# Mutations in a minibinder against a DUF892 family protein

The target is a DUF892 family protein from Ktedonosporobacter rubrisoli.

Target sequence: MAMRQEEQSKANCSEVARLRQSISDEYLAAQRGLYGLAQTARHDFIQARLQGVERHYIELSKLIGEEQAIDTVIEINDTHAEAQRGQPQP

Starting binder sequence: SPKEYTAEELREILAFIKKYEDKKSYTEEEADEIIGKLAKFFKEVGFTTIARRYRLMYARIKGKDAEKVVSAVKQLLVEVLAVALKFLAKALQ

Here is the predicted structure of the unmutated complex.
């Protein structure tokens, strides 16, 4: 379905927000899997979450370009690292 | 085709991760080594887009934001640890 440039830009912004949230959710799930599962199940679960991040990153990169997608991932990663500073390490 | 790491090579990757996983900060030399070695691991085992992502992330923050460098290094260590342990389990079957 064809959209005008302005409507396409707004649709992309909304999808970018969804992808940013999806990437953030997958990183959080991977970190929780590191601390919350038996060792064997932990590795399979974490790998699945990391594959999810990569799929969403590729989509995000197509929508806003590689440079902005990288900036997004840097910000998400920094946000999760900040939250982890107060947690016990295994 | 992607490189199939031997169990010995995977244990070397794991030992490298253990050397750095508990550090609170990294010198530029350490971060260069960690990002370089572990992005290479991802590229060689076929995760080329992940390897590129980490190289681009590091290029943007190196020398500019030490806390973001620590965050990127820590995340890369976690991601490689998970993949290397899965590959090691498979190699030992």
């Amino acid at each position: 379905m064809a959209m005008r440039q302005e409507e396409q830009s707004k649709a992309n912004c909304s999808e970018v927000a969804r992808l940013r949230q999806s990437i953030s959710d997958e990183y959080l799930a991977a970190q929780r899997g590191l601390y919350g599962l038996a060792q064997t199940a932990r590795h399979d679960f974490i790998q699945a979450r990391l594959q999810g991040v990569e799929r969403h990153y590729i989509e995000l990169s197509k929508l806003i370009g590689e440079e902005q997608a990288i900036d997004t991932v840097i910000e998400i990663n920094d946000t999760h690292a900040e939250a982890q500073r107060g947690q016990p390490q295994p | 085709s992607p490189k199939e790491y031997t169990a010995e090579e995977l244990r070397e990757i794991l030992a490298f991760i253990k050397k750095y996983e508990d550090k609170k900060s990294y010198t530029e030399e350490e971060a260069d080594e960690i990002i370089g070695k572990l992005a290479k691991f991802f590229k060689e085992v076929g995760f080329t887009t992940i390897a590129r992502r980490y190289r681009l992330m590091y290029a943007r923050i190196k020398g500019k934001d030490a806390e973001k460098v620590v965050s990127a290094v820590k995340q890369l260590l976690v991601e490689v640890l998970a993949v290397a342990l899965k590959f090691l389990a498979k190699a030992l079957q």

All structures and effects on binding described here are computed predictions, not measurements.

1. The first design mutates binder arginine 60, in helix 3, to histidine. The starting binder cannot be placed reliably on the target, so the arginine's partners are unknown. Predicted affinity falls. The variant's placement is also uncertain, leaving no contacts to explain the result, and the starting sequence remains the working design.

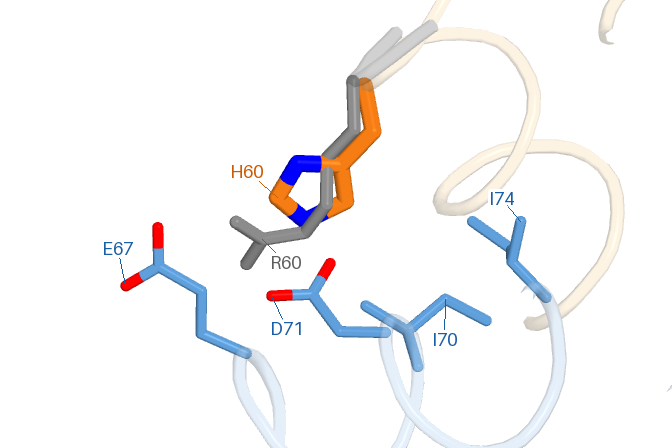
Arginine 60 to histidine, with the old side chain gray, the new one orange, and target Glu67, Ile70, Asp71 and Ile74 blue. Each close-up shows one of several predicted models, with close polar atoms joined by dashes; some don't hold up in repeat predictions, and the text doesn't count them.

2. Binder threonine 48, also without assignable contacts, is mutated to proline. This design is a far better predicted binder and becomes the working design. A defined complex appears, with Pro48 against target Glu54. Proline often suits the first turn of a helix, and it may steady the start of helix 3.

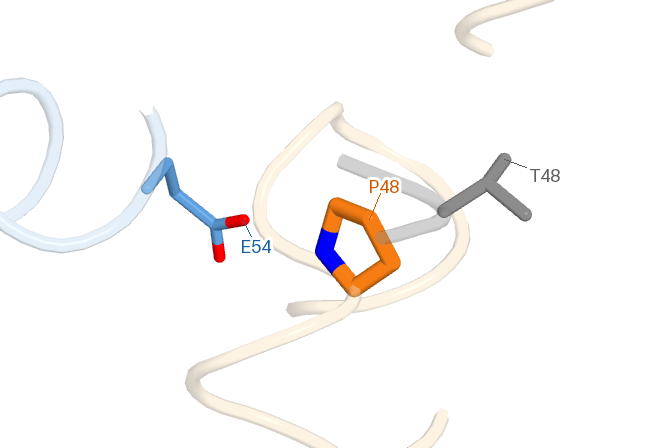
Threonine 48 to proline, with target Glu54.

3. Binder arginine 53, in helix 3, changes to methionine. The arginine hydrogen-bonds to target Tyr27 and Asn77 and lies against Val73 and Ile74. Predicted affinity rises, and the mutation is kept. The binder shifts, setting Met53 against target Tyr27, Val53, Tyr57 and Val73. Binder Arg52 gains a salt bridge to target Glu66, while binder Thr49 loses a hydrogen bond to target Glu54. This largely nonpolar patch probably accommodates an uncharged side chain more readily.

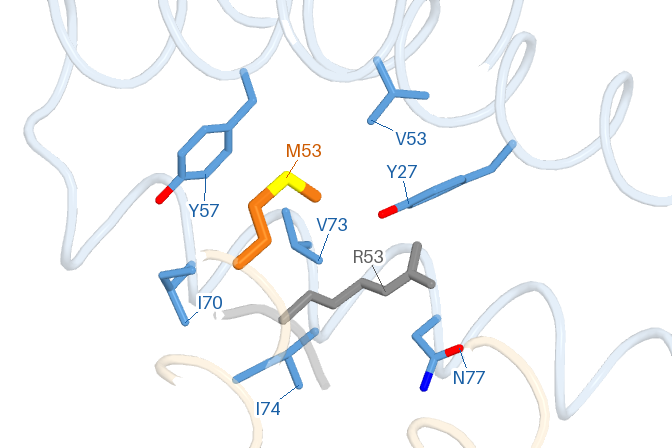
Arginine 53 to methionine, with target Tyr27, Val53, Tyr57, Val73, Ile74 and Asn77.

4. Two binder mutations come together: methionine 57 to lysine in helix 3, and leucine 85 to serine in helix 4. Met57 rests on target Val73 and Ile74, while Leu85 grazes target Leu34 and His43. The pair is predicted to improve binding, and both join the working design. Lys57 still touches Ile74, and adds a hydrogen bond to target Asn77 and a salt bridge to Asp78; Ser85 only brushes His43. The binder shifts again, restoring Thr49's hydrogen bond, and its Arg52 trades the salt bridge for a hydrogen bond to target Tyr57. The lysine's polar contacts are a plausible cause, but neither mutation is tested alone.

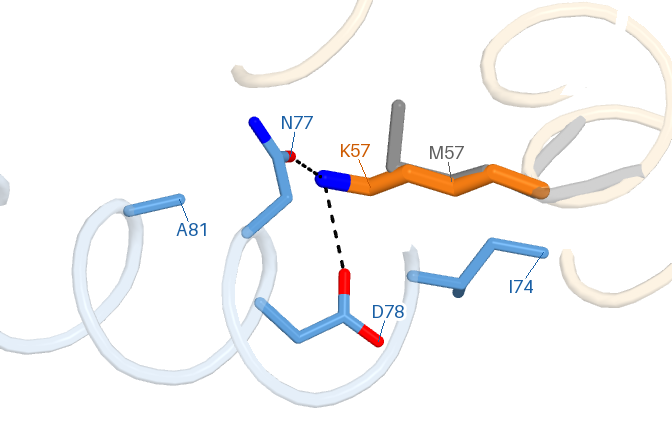
Methionine 57 to lysine, with the old binder laid onto the new pose beside target Ile74, Asn77, Asp78 and Ala81.

5. Binder threonine 49, early in helix 3, is mutated to valine. Thr49 hydrogen-bonds to target Glu54 through both backbone and side chain, and touches Tyr57. Predicted affinity is about the same, so threonine stays. Valine preserves the backbone bond and lies against both residues, suggesting that packing by a similarly shaped side chain offsets the missing hydroxyl.

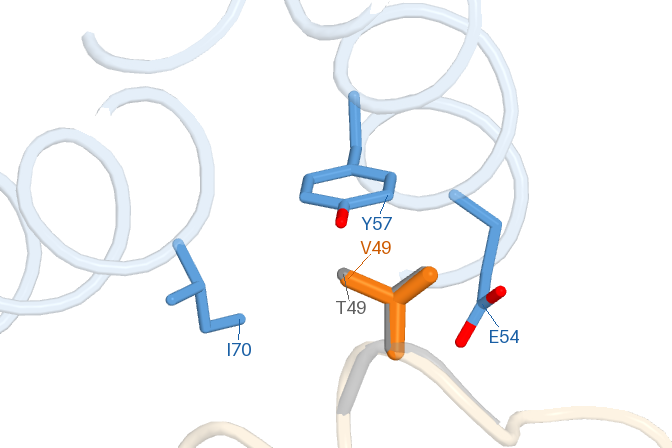
Threonine 49 to valine, with target Glu54, Tyr57 and Ile70.

6. In helix 3, binder leucine 56, which contacts target Ile70 and Ile74, changes to lysine. Predicted binding hardly moves, and leucine is retained. Lysine touches both isoleucines and forms salt bridges to target Glu67 and Asp71. These may only repay the cost of drawing the charges out of water.

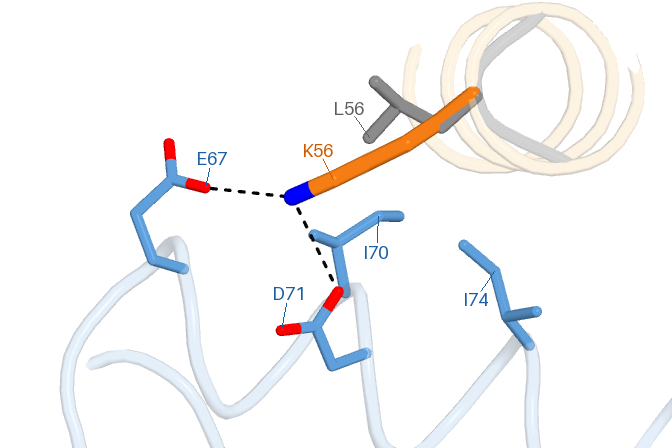
Leucine 56 to lysine, with target Glu67, Ile70, Asp71 and Ile74.

7. Binder phenylalanine 47, in the loop before helix 3, is mutated to glutamate. The ring lies across target Gln47, Leu50, Gln51 and Glu54. The result is a far poorer predicted binder and is set aside. Glu47 retains packing only with Gln51 and brings its negative charge near Glu54, against which binder Ile50 no longer packs. Lost nonpolar contact and repulsion probably both contribute.

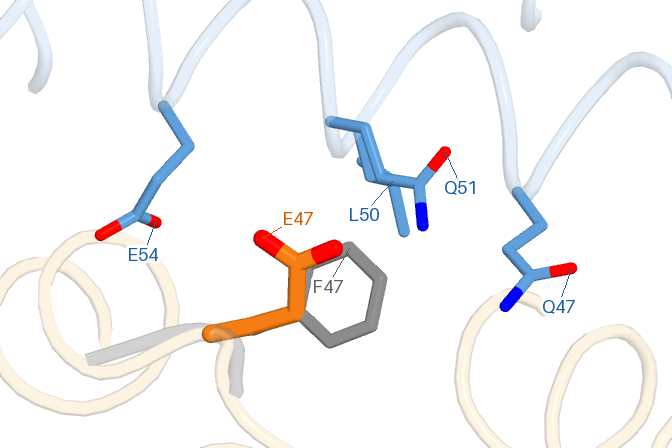
Phenylalanine 47 to glutamate, with target Gln47, Leu50, Gln51 and Glu54.

8. In the same loop, binder glycine 46, in marginal contact with target Glu54, changes to asparagine. Predicted affinity falls sharply, so glycine stays. The binder can no longer be placed reliably. Contacts do not explain this, but the loop may need a backbone conformation that glycine adopts most easily.

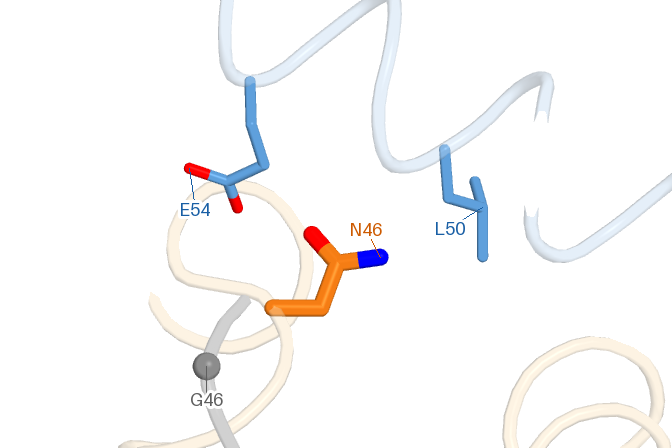
Glycine 46 to asparagine, with the variant laid onto the earlier design's pose beside target Leu50 and Glu54.

9. Binder methionine 53, now resting on target Val73, Ile74 and Asn77, is mutated to phenylalanine. This is predicted to impair binding and is not kept. The ring touches the same residues, but binder Lys57 loses its hydrogen bond to Asn77. The site seems to prefer a side chain that is flexible as well as nonpolar.

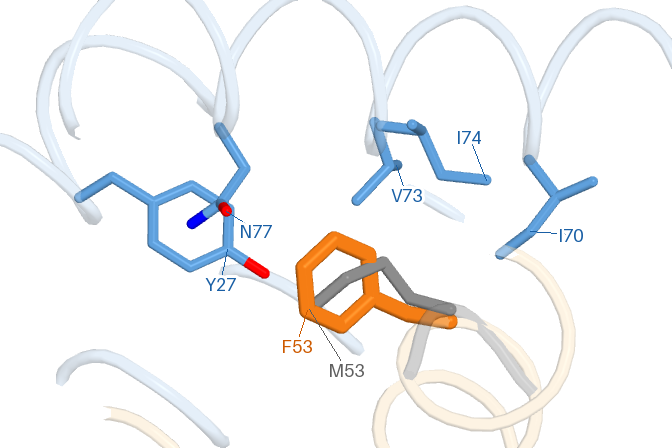
Methionine 53 to phenylalanine, with target Tyr27, Val73, Ile74 and Asn77.

10. This design combines binder threonine 49 to valine with leucine 56 to lysine. The threonine contacts target Glu54 and Tyr57, and the leucine target Ile70 and Ile74. Predicted affinity is essentially unchanged, and the working design stands. Each new residue repeats the contacts it makes in design 5 or 6, with no sign that the two cooperate.

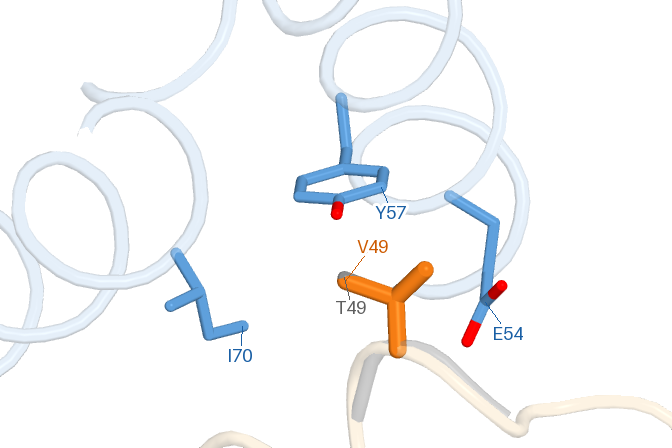
Threonine 49 to valine in the double mutant, with target Glu54, Tyr57 and Ile70.

11. Binder threonine 49, hydrogen-bonded to target Glu54 and touching Tyr57, changes to arginine. The design is a much poorer predicted binder and is dropped. Arg49 keeps the backbone bond, forms a salt bridge with Glu54 and reaches target Ile58. Meanwhile, binder Arg52 exchanges its hydrogen bond to Tyr57 for a salt bridge to target Glu66. Since valine is tolerated, the position probably needs a compact side chain more than extra contacts.

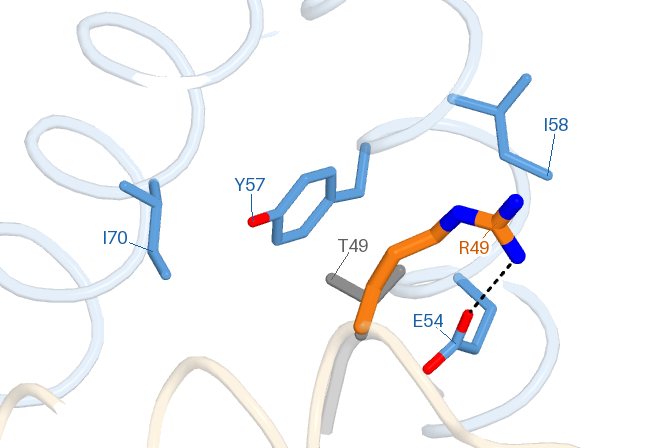
Threonine 49 to arginine, with target Glu54, Tyr57, Ile58 and Ile70.

12. In helix 2, binder phenylalanine 42, which leans on target Leu50, is mutated to isoleucine. Predicted binding stays about level, and the mutation is not adopted. Isoleucine scarcely reaches Leu50, suggesting that this particular contact contributes little.

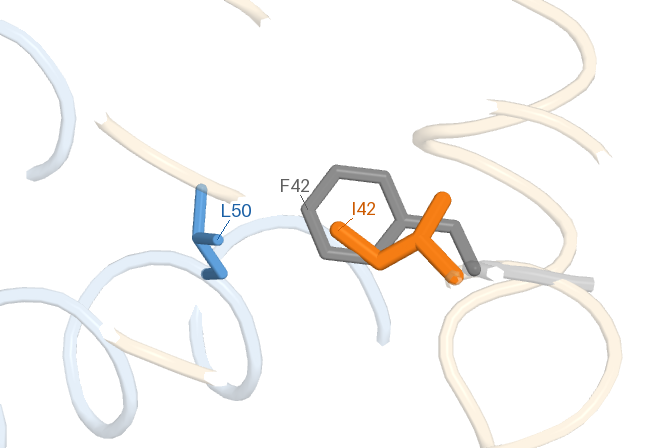
Phenylalanine 42 to isoleucine, with target Leu50.

13. Binder phenylalanine 47 changes to isoleucine, and isoleucine 50, in helix 3, to arginine. Phe47 spans target Gln47, Leu50, Gln51 and Glu54; Ile50 sits against target Leu50, Val53 and Glu54, with a backbone hydrogen bond to the last. Predicted affinity falls steeply, and neither mutation is kept. Both new residues pack only against Leu50. Arg50 hydrogen-bonds to target Asn77, while binder Lys57 loses its contacts with Asn77 and Ile74. A disrupted hydrophobic cluster is the likely cause, though each mutation's share is unknown.

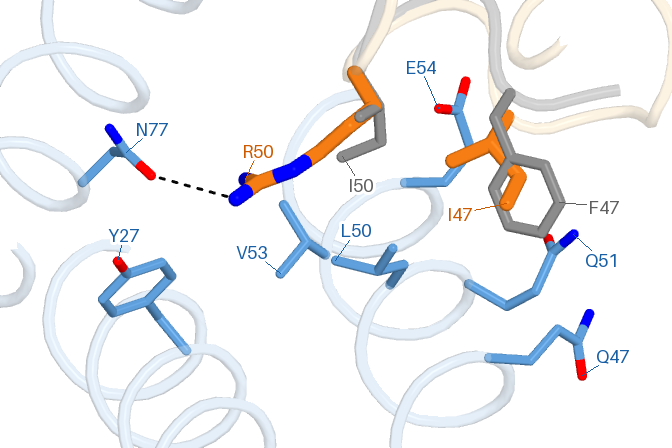
Isoleucine 50 to arginine and phenylalanine 47 to isoleucine, with target Gln47, Leu50, Gln51, Val53, Glu54 and Asn77.

14. Binder phenylalanine 47 is mutated to arginine, and valine 78, in helix 4, to isoleucine. The ring covers the target patch around Leu50, and the valine touches target Leu34. Together the mutations are predicted to impair binding, so both are dropped. Ile78 still meets Leu34, whereas Arg47 holds target Gln51 and Glu54 but loses Gln47 and Leu50. Losing the ring is a plausible cause, given design 7, but an effect of Ile78 cannot be excluded.

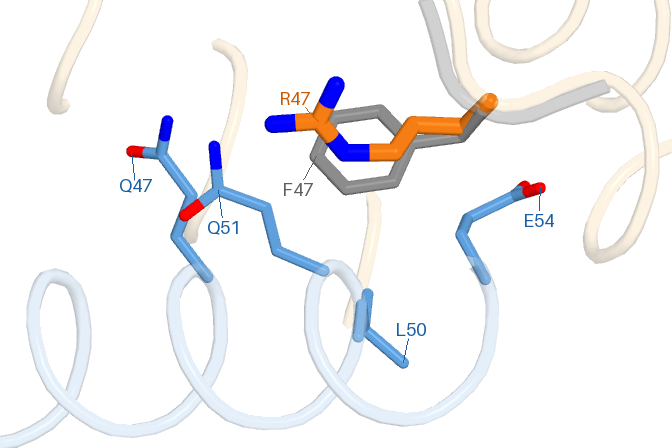
Phenylalanine 47 to arginine, with target Gln47, Leu50, Gln51 and Glu54.

15. In helix 4, binder alanine 82 changes to aspartate and lysine 86 to arginine. Ala82 nestles against target His43 and Ile46; Lys86 touches target Gln47 and forms a salt bridge with Asp44. This is a poorer predicted binder, and the working design stands. Asp82 gains a salt bridge to target Arg42 and a hydrogen bond to His43, and Arg86 keeps the bridge to Asp44. However, binder Glu79 and Val83 lose contact with target Leu50 and Gln47, respectively. The larger side chains may ease helix 4 away from its neighboring contacts.

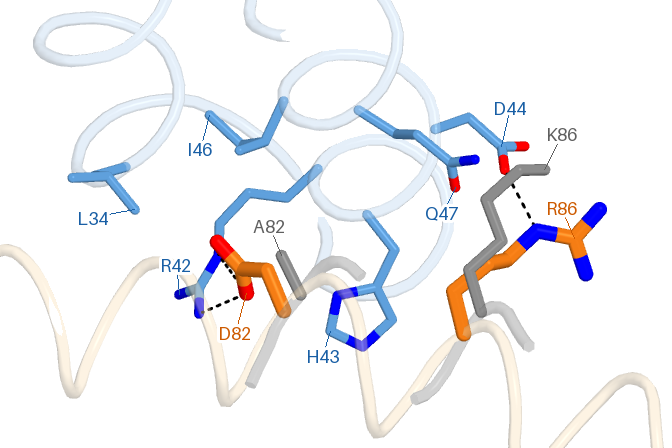
Alanine 82 to aspartate and lysine 86 to arginine, with target Arg42, His43, Asp44, Ile46 and Gln47.

16. Binder glutamate 79 is mutated to glutamine and alanine 82 to valine. The glutamate lies against target Leu50, and the alanine against target His43 and Ile46. The pair is predicted to impair binding severely and is discarded. Both positions keep their partners, but binder Ile50 parts from target Leu50, and binder Val83 from target Gln47. As in design 15, added bulk at position 82 may be responsible, although removing the charge at 79 could also matter.

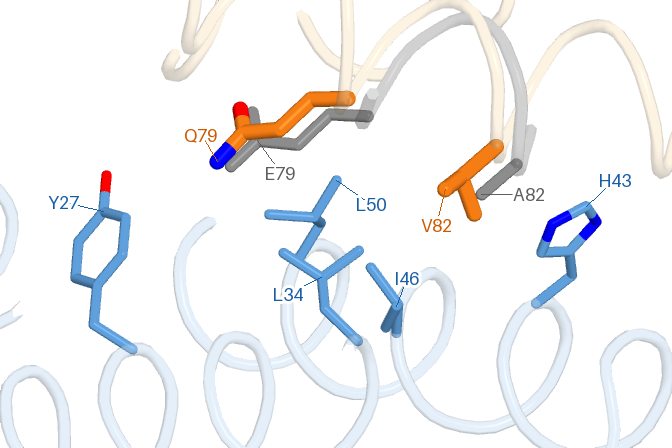
Alanine 82 to valine and glutamate 79 to glutamine, with target Leu34, His43, Ile46 and Leu50.

17. Binder lysine 68, in helix 4, changes to tyrosine. The lysine only skims target Glu82 and Arg85. Predicted affinity is about the same, so lysine stays. Tyrosine lies against target Asp78 and hydrogen-bonds to it, but this contact may be too peripheral to matter.

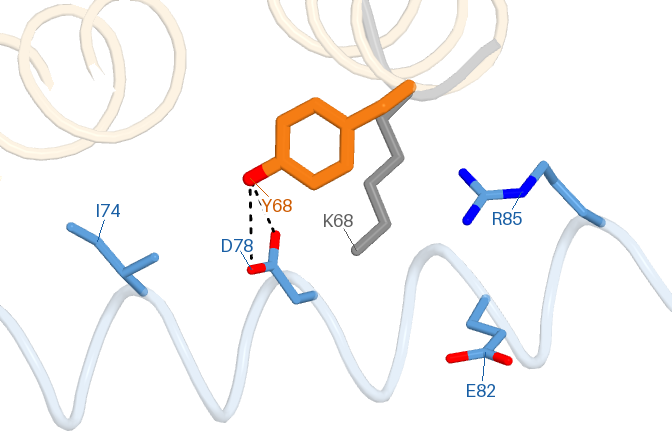
Lysine 68 to tyrosine, with target Ile74, Asp78, Glu82 and Arg85.

The best design overall is design 4, a far better predicted binder than the start, with a confidently modelled interface. It carries threonine 48 to proline, arginine 53 to methionine, methionine 57 to lysine and leucine 85 to serine.

Final binder sequence: SPKEYTAEELREILAFIKKYEDKKSYTEEEADEIIGKLAKFFKEVGFPTIARMYRLKYARIKGKDAEKVVSAVKQLLVEVLAVASKFLAKALQ

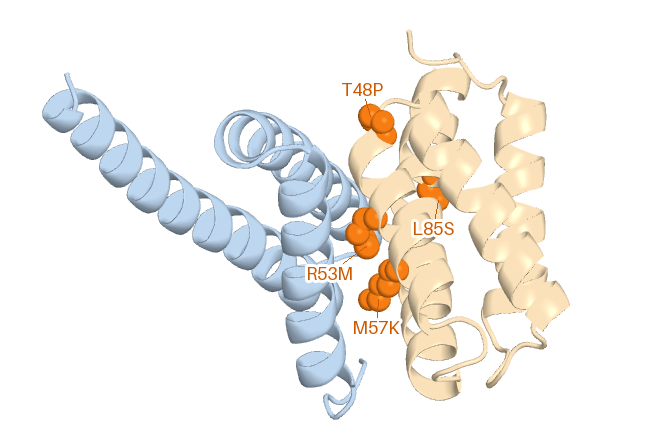
The final complex, with the target pale blue, the binder pale orange, and side chains that differ from the start as orange spheres.

Against this target, the predictions favor a binder anchored by helix 3 and the loop before it. That means glycine at 46, proline at 48, and an aromatic Phe47 beside a nonpolar Ile50, together covering target Leu50 and its neighbors. Binder position 49 suits a compact threonine or valine whose backbone bonds to target Glu54, and position 53 suits flexible, nonpolar methionine against target Val73 and Ile74. Binder Lys57, favored together with Ser85, reaches target Asn77 and Asp78. Along helix 4, the predictions favor keeping a small Ala82 with Glu79 and Lys86, though this evidence comes only from paired mutations.

Binder positions 42, 56 and 68 tolerate the substitutions tried. The changes to avoid are asparagine at 46, a charge at 47, arginine at 49, arginine or phenylalanine at 53, and probably arginine at 50. Histidine at 60 is disfavored in the starting binder, and Arg60 pairs with target Asp71 in the final complex. An added salt bridge does not by itself raise predicted affinity, especially where existing contacts are lost in exchange.